# Substitutions in an antibody Fv against an SRPBCC family protein

The target was an SRPBCC family protein from Roseobacteraceae, possibly a single domain of it: MTKTSASVSFATHIDAPLDAVRAAVHDPAWSNWIPFLKSDTCHGDTAGSARVCVMAHPDPQLDGYELRETIVENDRDTGRFGYAIKNPPFPVENLGGVVTTEQTDNGVLAIWTAHFDADPAVLEEIRPMMVQSYHAAFQGLESHANKA

The starting Fv, numbered sequentially along each chain: VH: DVQLQESGPSLVKPSQTLSLTCSVTGDSILLYYRSWIRKFPGNRLEYMGYVASEDSTYYNPSLKSRISITRDTSKNQYYLDLNSVTTEDTATYYCANRDGVYWGQGTLVTVSA VL: DIVLTQSPATLSVTPGNSVSLSCRASQSVESSLHWYQQKSHESPRLLIKYGSRRLSGIPSRFRGRGRGTRFRLSINSVETEDFGMYFCQQSWEDPLTFGGGTKLEIK

The two are predicted to dock like this:
Amino acid sequence: MTKTSASVSFATHIDAPLDAVRAAVHDPAWSNWIPFLKSDTCHGDTAGSARVCVMAHPDPQLDGYELRETIVENDRDTGRFGYAIKNPPFPVENLGGVVTTEQTDNGVLAIWTAHFDADPAVLEEIRPMMVQSYHAAFQGLESHANKA
Amino acid sequence: DVQLQESGPSLVKPSQTLSLTCSVTGDSILLYYRSWIRKFPGNRLEYMGYVASEDSTYYNPSLKSRISITRDTSKNQYYLDLNSVTTEDTATYYCANRDGVYWGQGTLVTVSA
Amino acid sequence: DIVLTQSPATLSVTPGNSVSLSCRASQSVESSLHWYQQKSHESPRLLIKYGSRRLSGIPSRFRGRGRGTRFRLSINSVETEDFGMYFCQQSWEDPLTFGGGTKLEIK
């Protein structure tokens, strides 16, 4: 089977002030709002900076897994945060993602888009897991942004 | 409930191909890298390689001209083929997840004339 | 290849005493260093991942520490079931490599 380019997206409106949402997203310490992260270690907040995120998961093959990341872009003015993962836990390549935030009449539109190369069978297995994770993460973002 | 079990011959003659099977139950081999590791007499461990898909295979450079790791997702099995064996390939062979959480029991393979 | 050097090669201890095993990497592996125990006639058993993260079910007397090139595994109050081989393994880059091991034996 041959790996193909793939993309997975989840979008929602967050009922919180844009400034509070962006303060959380553009601080690389995402364990502060993402429920499936135990912790992180950030070595800066600009493009090229390293970030290590530690997963929390009931599966022992994933729990405590250390995701090694590079921040690709961090532009609070345009609401774009991008990252790349060097060591994905699944057999995918070139894994990265972008989170965007934009004020709308319905609240802050938040979009999480992941991109990667994967075998189609792998993609079908991980797509619902990724969507569920991004949904849970944005729920945490909304809660976190409203505590400020 | 995840179990890995090696199977195959315990004795192989020099110059032949060593072929082993890892049978996995309680977990799909599709989503995780699956590996082969061997332990030589004298307690030295060598990471031989791993597979996740046809395009996601890694072989230790010390073995790459001789090693093949393949899988059959319909049987939930993956395989080791090591060509042109010598007595120096005598070892206990383990299948394991790349993350080291689950291991098979190991199978001793002796290479002898 | 990243070479992992374990010391000592053999460590003799009376049960109840505490020990510390060392693993040194030829280059930084950051936190991607893991510890295994292997008893006679058993498969390796992962004890500690990422330098210090004990797996569920591993007794608290096993503690790992270190980052970069220098790592240690401590066993407080060694019990008779702890005797056997201990290996470190790095997952920072391919090929994944193991240390030469430390044999923990009864004094």

All structures and binding effects described here came from computational prediction, and none was measured.

## 1. Heavy-chain Tyr32

The first design put methionine in place of heavy-chain Tyr32, a CDR-H1 residue that hydrogen-bonded to target Asp59 and lay against Gln61 and Phe90. Predicted affinity was essentially unchanged, so the starting Fv remained the reference, the best design so far.

Methionine touched target Gln61 and Leu62, while heavy-chain Leu31 and Tyr33 gained contact with target Val122 and Phe90, respectively. This packing may have offset the lost hydrogen bond.

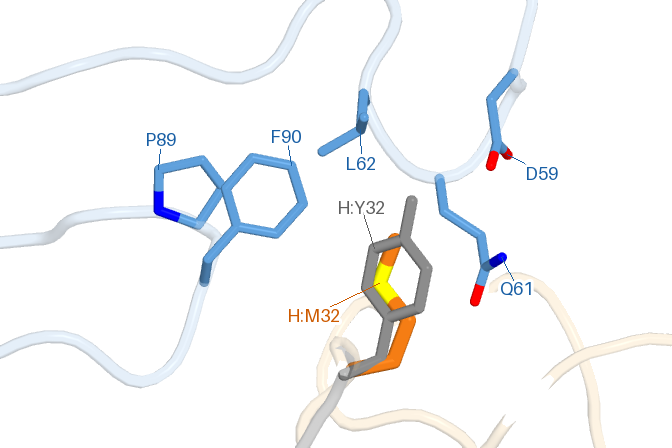
Methionine (orange) in place of heavy-chain Tyr32 (gray), with target Asp59, Gln61, Leu62 and Phe90 in blue. Dashes in these pictures mark polar contacts in a single prediction; the description keeps to bonds found in a majority of the models.

## 2. Heavy-chain Leu30 and light-chain Trp92

Threonine went in place of heavy-chain Leu30, and phenylalanine in place of light-chain Trp92. The leucine had rested on a target helix at Ala121, Val122 and Glu125, while the tryptophan lay against target Arg68 and hydrogen-bonded to it through its backbone. Predicted affinity decreased sharply.

The complex could not be modelled reliably. Both substitutions reduced the surface available for packing, but their effects could not be separated.

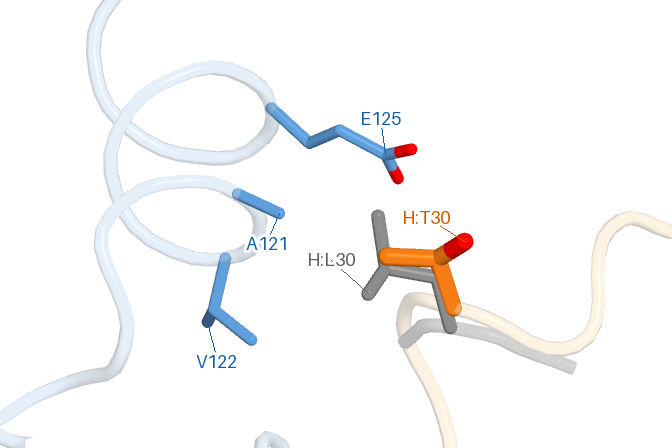
Threonine in place of heavy-chain Leu30, with target Ala121, Val122 and Glu125.

## 3. Heavy-chain Val101 and light-chain Ser91

This design had tryptophan in place of heavy-chain Val101, which touched target Pro60 and Gln61, and glutamate in place of light-chain Ser91, which had no consistent target partner. The modelled interaction got weaker.

Tryptophan kept the valine's partners and glutamate found none. Hydrogen bonds from heavy-chain Asp27 to target Gln61 and from light-chain Lys49 to the target Pro60 backbone disappeared. The bulky ring may have crowded this loop, although the new charge could also have contributed.

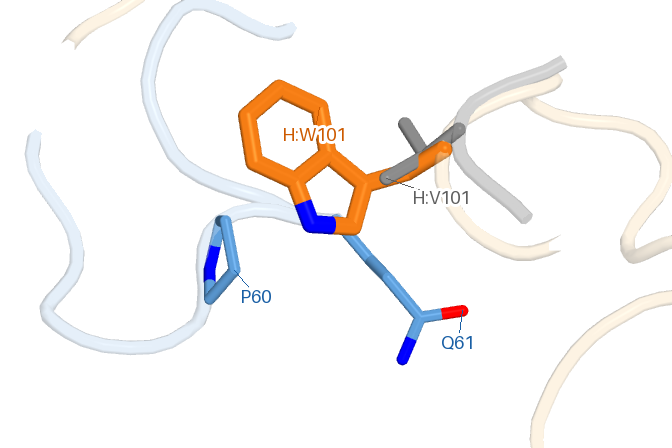
Tryptophan in place of heavy-chain Val101, with target Pro60 and Gln61.

## 4. Heavy-chain Arg98

Isoleucine was tried in place of heavy-chain Arg98, a CDR-H3 residue that only grazed target Tyr65 and Pro88. The substitution was predicted to diminish binding greatly.

Isoleucine made no lasting target contact, and heavy-chain Leu31 lost touch with target Phe90. These small changes did not explain so large an effect. Arginine may have supported the loop's shape or complemented the acidic target.

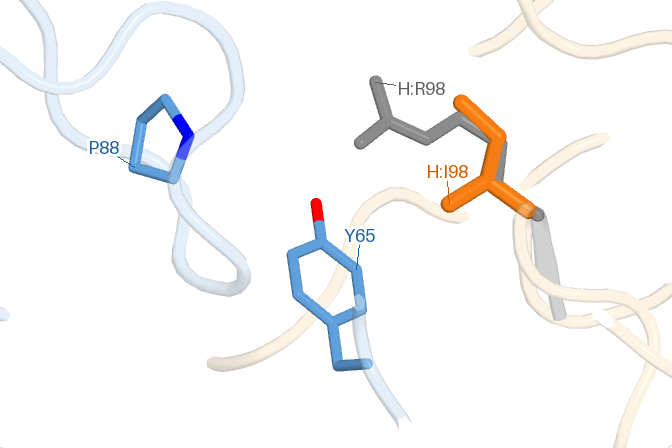
Isoleucine in place of heavy-chain Arg98, with target Tyr65 and Pro88.

## 5. Heavy-chain Leu31 and Tyr33

The heavy chain received phenylalanine in place of Leu31, which touched target Phe90 and Glu125, and histidine in place of Tyr33, which lay on target Pro91. The modelled interface deteriorated markedly.

Both new rings kept those contacts, and phenylalanine also reached target Ile126. Polar contacts formed elsewhere, but heavy-chain Asp27 and Tyr32 lost target Gln61 and Phe90, respectively. CDR-H1 may have fitted less well, though neither substitution could be singled out.

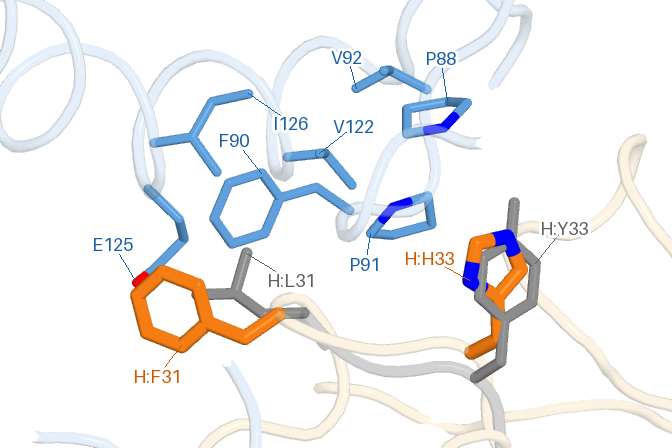
Phenylalanine and histidine in place of heavy-chain Leu31 and Tyr33, with target Phe90, Pro91, Glu125 and Ile126.

## 6. Heavy-chain Glu54 and light-chain Tyr50

Aspartate in place of heavy-chain Glu54 accompanied phenylalanine in place of light-chain Tyr50. The glutamate had only brushed target Met1, whereas the tyrosine lay along a target strand at Tyr65 and Glu66. The modelled interaction got much weaker.

No dependable binding geometry emerged. Both substitutions were conservative, so the tyrosine hydroxyl, the position of the carboxylate, or both apparently mattered.

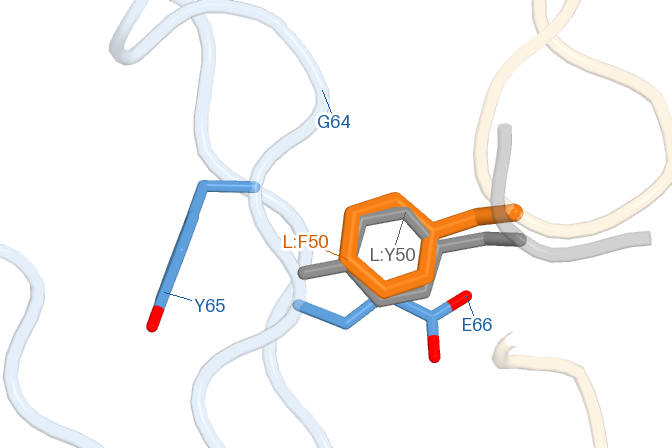
Phenylalanine in place of light-chain Tyr50, with target Gly64, Tyr65 and Glu66.

## 7. Light-chain Ser31 and Tyr50

The light chain took glycine in place of Ser31, which hydrogen-bonded to target Glu66, and arginine in place of Tyr50, which covered target Tyr65 and Glu66. A large decrease in predicted affinity followed.

The Fv's placement was uncertain. Arginine might have attracted target Glu66, but any such benefit seemingly failed to make up for losing both a hydrogen-bonding serine and a flat ring.

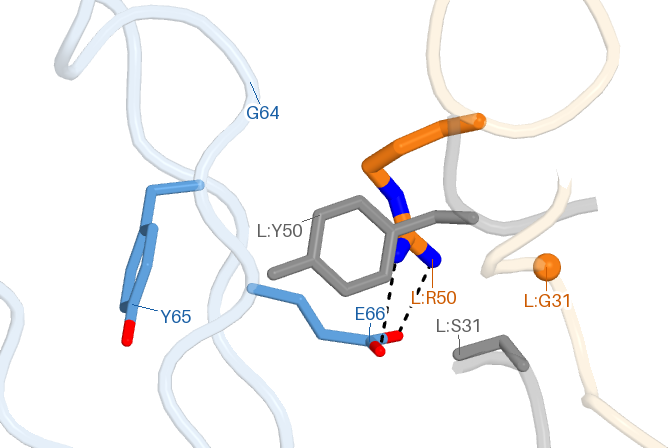
Arginine and glycine in place of light-chain Tyr50 and Ser31, with target Gly64, Tyr65 and Glu66.

## 8. Heavy-chain Tyr32 and Val101

Here the heavy chain carried isoleucine in place of Tyr32 and methionine in place of Val101. Both original residues met target Gln61, with the tyrosine also engaging Asp59 and Phe90, and the valine Pro60. The pair was predicted to diminish binding severely.

The model was too uncertain to assign contacts. Since methionine had been tolerated at position 32, the likelier causes were isoleucine's branched shape, the longer side chain at 101, or both.

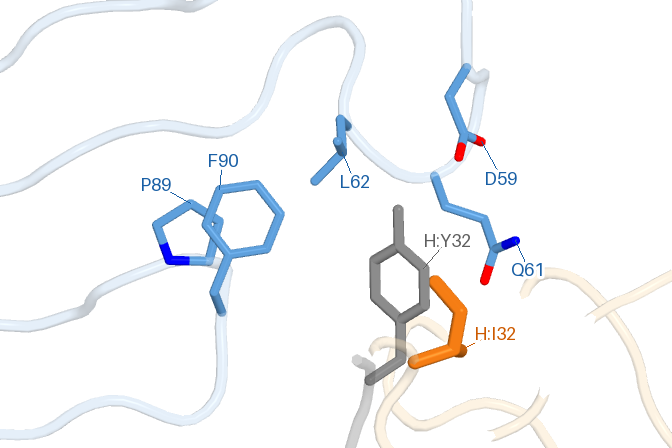
Isoleucine in place of heavy-chain Tyr32, with target Asp59, Gln61 and Phe90.

## 9. Light-chain Ser31

Asparagine went in place of light-chain Ser31, the CDR-L1 hydrogen-bond partner of target Glu66. Predicted affinity decreased.

Asparagine preserved that bond. Farther away, heavy-chain Arg71 gained a salt bridge to target Asp119, and heavy-chain Leu30 lost target Val122. The contacts gave no clear explanation, though the larger side chain may have shifted the Fv.

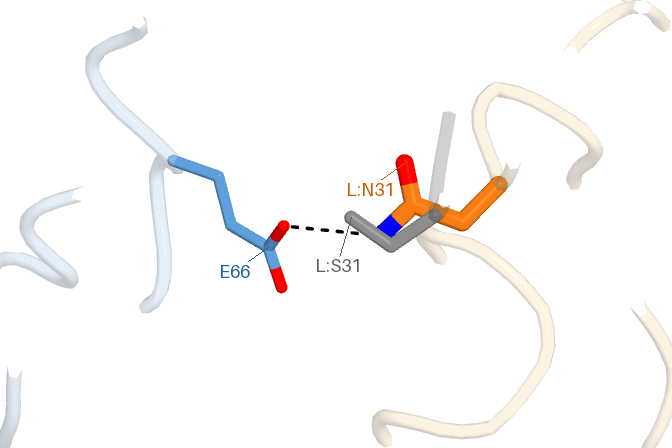
Asparagine in place of light-chain Ser31, with target Glu66.

## 10. Heavy-chain Val101 and light-chain Tyr50

This design combined leucine in place of heavy-chain Val101, beside target Pro60 and Gln61, with methionine in place of light-chain Tyr50, beside target Tyr65 and Glu66. The modelled interface deteriorated greatly.

No trustworthy arrangement of the complex was found. Extra bulk against the target loop and loss of a rigid ring against the strand were both plausible causes.

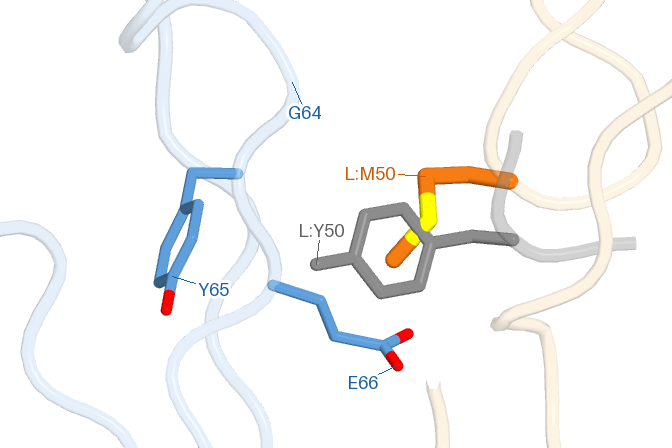
Methionine in place of light-chain Tyr50, with target Gly64, Tyr65 and Glu66.

## 11. Light-chain Tyr50

The sole substitution was histidine in place of light-chain Tyr50, whose ring spanned target Tyr65 and Glu66. It was predicted to diminish binding.

Histidine touched target Glu66 but no longer Tyr65, suggesting that the smaller ring covered too little of the strand. Ring size may not have been everything, since the design with phenylalanine here had also fared poorly, albeit with a second substitution.

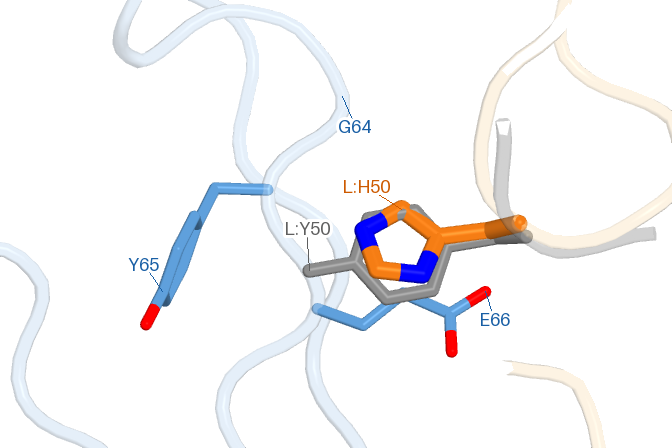
Histidine in place of light-chain Tyr50, with target Gly64, Tyr65 and Glu66.

## 12. Heavy-chain Leu31

Serine was put in place of heavy-chain Leu31, which contacted target Phe90 and Glu125. The modelled interaction became far weaker, leaving the starting Fv as the reference.

Serine hydrogen-bonded to target Glu125, but the leucine's packing was gone, and neighboring heavy-chain Leu30 lost target Ala121 and Val122. New hydrogen bonds elsewhere did not compensate. A longer side chain probably helped seat CDR-H1 on the helix.

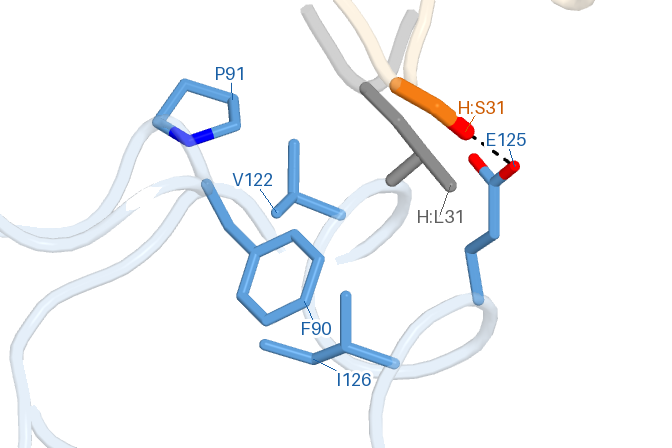
Serine in place of heavy-chain Leu31, with target Phe90, Val122 and Glu125.

## 13. Heavy-chain Glu54 and Asp99

The heavy chain received alanine in place of Glu54 and proline in place of Asp99. The two acids had made only glancing contact with target Met1 and Gln61, respectively. Predicted affinity increased, and this design became the reference, with both substitutions carried forward.

Alanine stayed peripheral, while proline lay against target Tyr65 and accepted a backbone hydrogen bond from Gln61. Heavy-chain Tyr33 gained packing and a hydrogen bond at target Phe90, and heavy-chain Arg71 formed a salt bridge with target Asp119, although heavy-chain Asp27 and Tyr102 lost target Gln61. Proline may have stiffened CDR-H3 in a suitable shape, and removing negative charge may have eased repulsion from the acidic target. Neither substitution was tested alone.

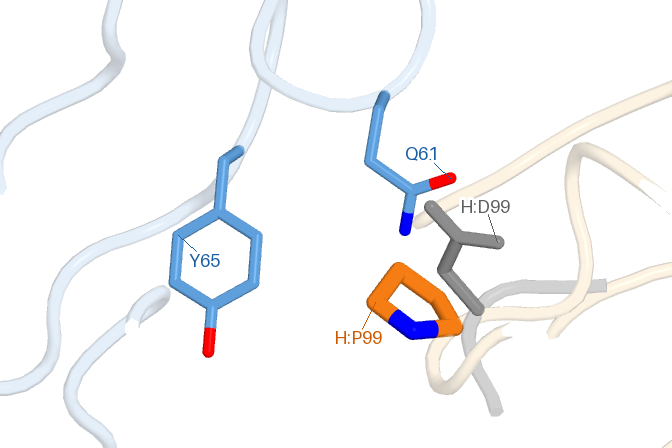
Proline in place of heavy-chain Asp99, with target Gln61 and Tyr65.

## 14. Heavy-chain Tyr32 and light-chain Lys49

Alanine went in place of heavy-chain Tyr32, and proline in place of light-chain Lys49. The tyrosine had engaged target Asp59, Gln61, Leu62 and Phe90. The lysine, a framework residue, had hydrogen-bonded to the target backbone at Pro60 and Asp63 and touched Gly64. Predicted affinity decreased steeply from the new reference.

The resulting structure was too doubtful to interpret. Neither new side chain could supply those hydrogen bonds, and proline may also have distorted the framework.

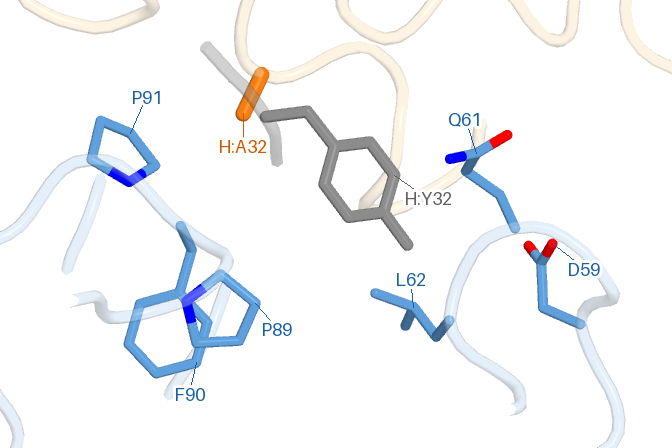
Alanine in place of heavy-chain Tyr32, with target Asp59, Gln61, Leu62 and Phe90.

## 15. Heavy-chain Ser56

Arginine was tried in place of heavy-chain Ser56, which hydrogen-bonded to target Glu93 in the reference. The modelled interaction stayed about as strong, and the substitution was not kept.

Arginine formed a salt bridge with target Glu93, touched Val92 and hydrogen-bonded to the Pro91 backbone. The cost of ordering and desolvating a long, charged side chain may have cancelled these gains.

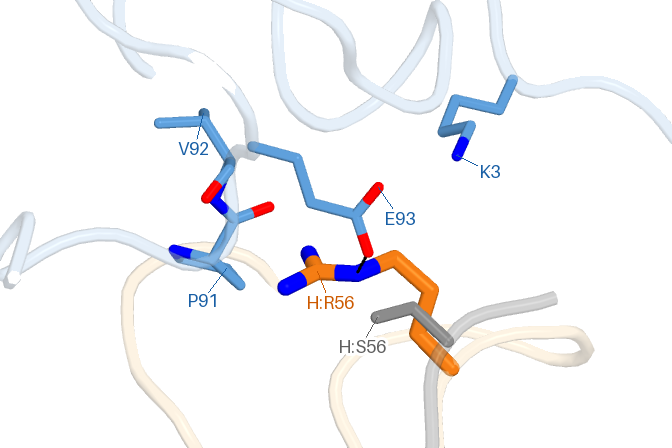
Arginine in place of heavy-chain Ser56, with target Lys3, Pro91, Val92 and Glu93.

## 16. Heavy-chain Tyr33

This design had valine in place of heavy-chain Tyr33, which lay against target Phe90 and Pro91 and hydrogen-bonded to the backbone of Phe90 and Val92. The modelled interface deteriorated severely.

The Fv could no longer be positioned with confidence. Valine is short and has no hydroxyl, so it probably could neither cover the proline nor reach the target backbone.

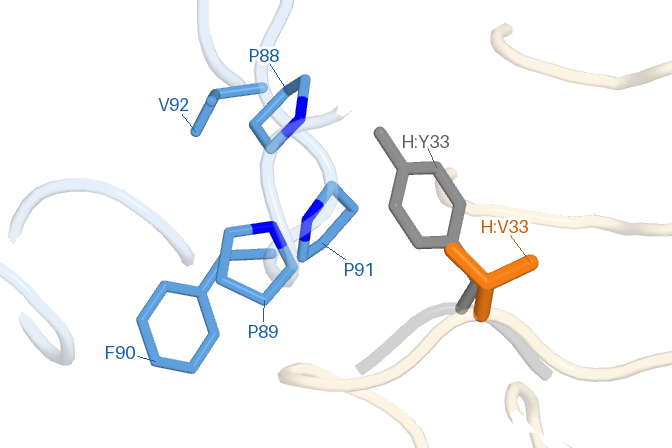
Valine in place of heavy-chain Tyr33, with target Phe90, Pro91 and Val92.

## 17. Heavy-chain Leu31

Arginine went in place of heavy-chain Leu31, which in the reference rested against target Glu125. The substitution was predicted to boost binding and was kept.

Arginine formed a salt bridge with target Glu125. It likely combined reach, flexibility and a complementary charge in a way that serine and phenylalanine could not, although those had been tried on the earlier reference.

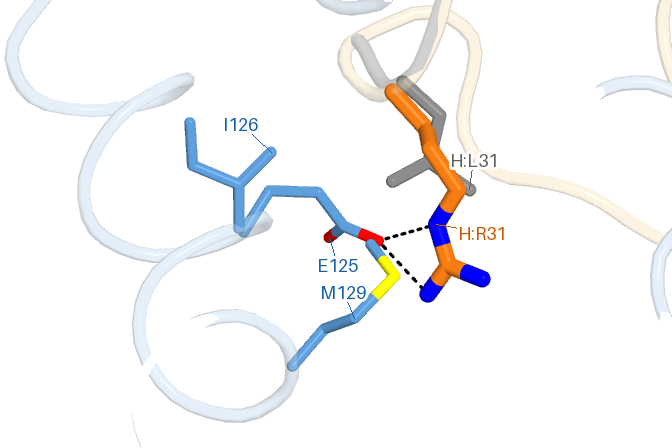
Arginine in place of heavy-chain Leu31, with target Glu125, Ile126 and Met129.

## What the predictions favored

The best design overall was design 17, with arginine in place of Leu31, alanine in place of Glu54 and proline in place of Asp99, all in the heavy chain. Its predicted affinity was far higher than that of the starting Fv, and its interface was modelled with confidence.

Its sequence: VH: DVQLQESGPSLVKPSQTLSLTCSVTGDSILRYYRSWIRKFPGNRLEYMGYVASADSTYYNPSLKSRISITRDTSKNQYYLDLNSVTTEDTATYYCANRPGVYWGQGTLVTVSA VL: DIVLTQSPATLSVTPGNSVSLSCRASQSVESSLHWYQQKSHESPRLLIKYGSRRLSGIPSRFRGRGRGTRFRLSINSVETEDFGMYFCQQSWEDPLTFGGGTKLEIK

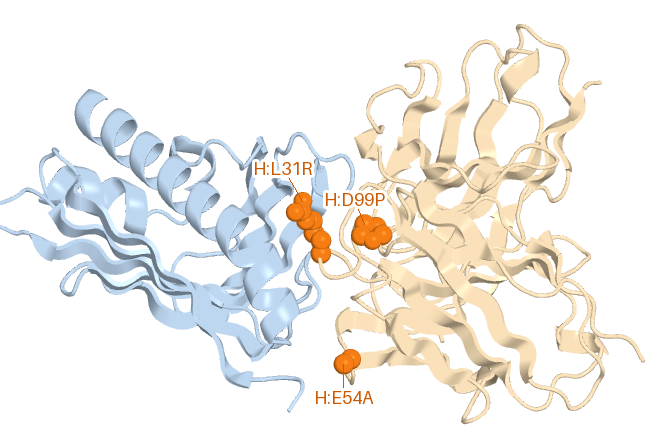
The final complex, with the target pale blue, the Fv pale orange and the side chains that differ from the start as orange spheres.

The predictions favored tyrosine at heavy-chain 33, against target Phe90 to Val92, and at light-chain 50, against target Tyr65 and Glu66, with a small serine at light-chain 31 bonding to that glutamate. Around target Gln61, heavy-chain 32 accepted tyrosine or methionine. Long, positive side chains were preferred at heavy-chain 31, facing target Glu125, and at heavy-chain 98, despite little direct contact. Arginine at heavy-chain 56 added no clear benefit.

On the weaker evidence of paired substitutions, the predictions also favored heavy-chain Ala54 and Pro99 over acidic residues, and the retention of heavy-chain Leu30 on the helix, compact heavy-chain Val101, and light-chain Lys49 and Trp92. They disfavored trading the interface tyrosines for small side chains, enlarging heavy-chain 101 or light-chain 31, and giving up packing on the target helix for a short side chain's hydrogen bond.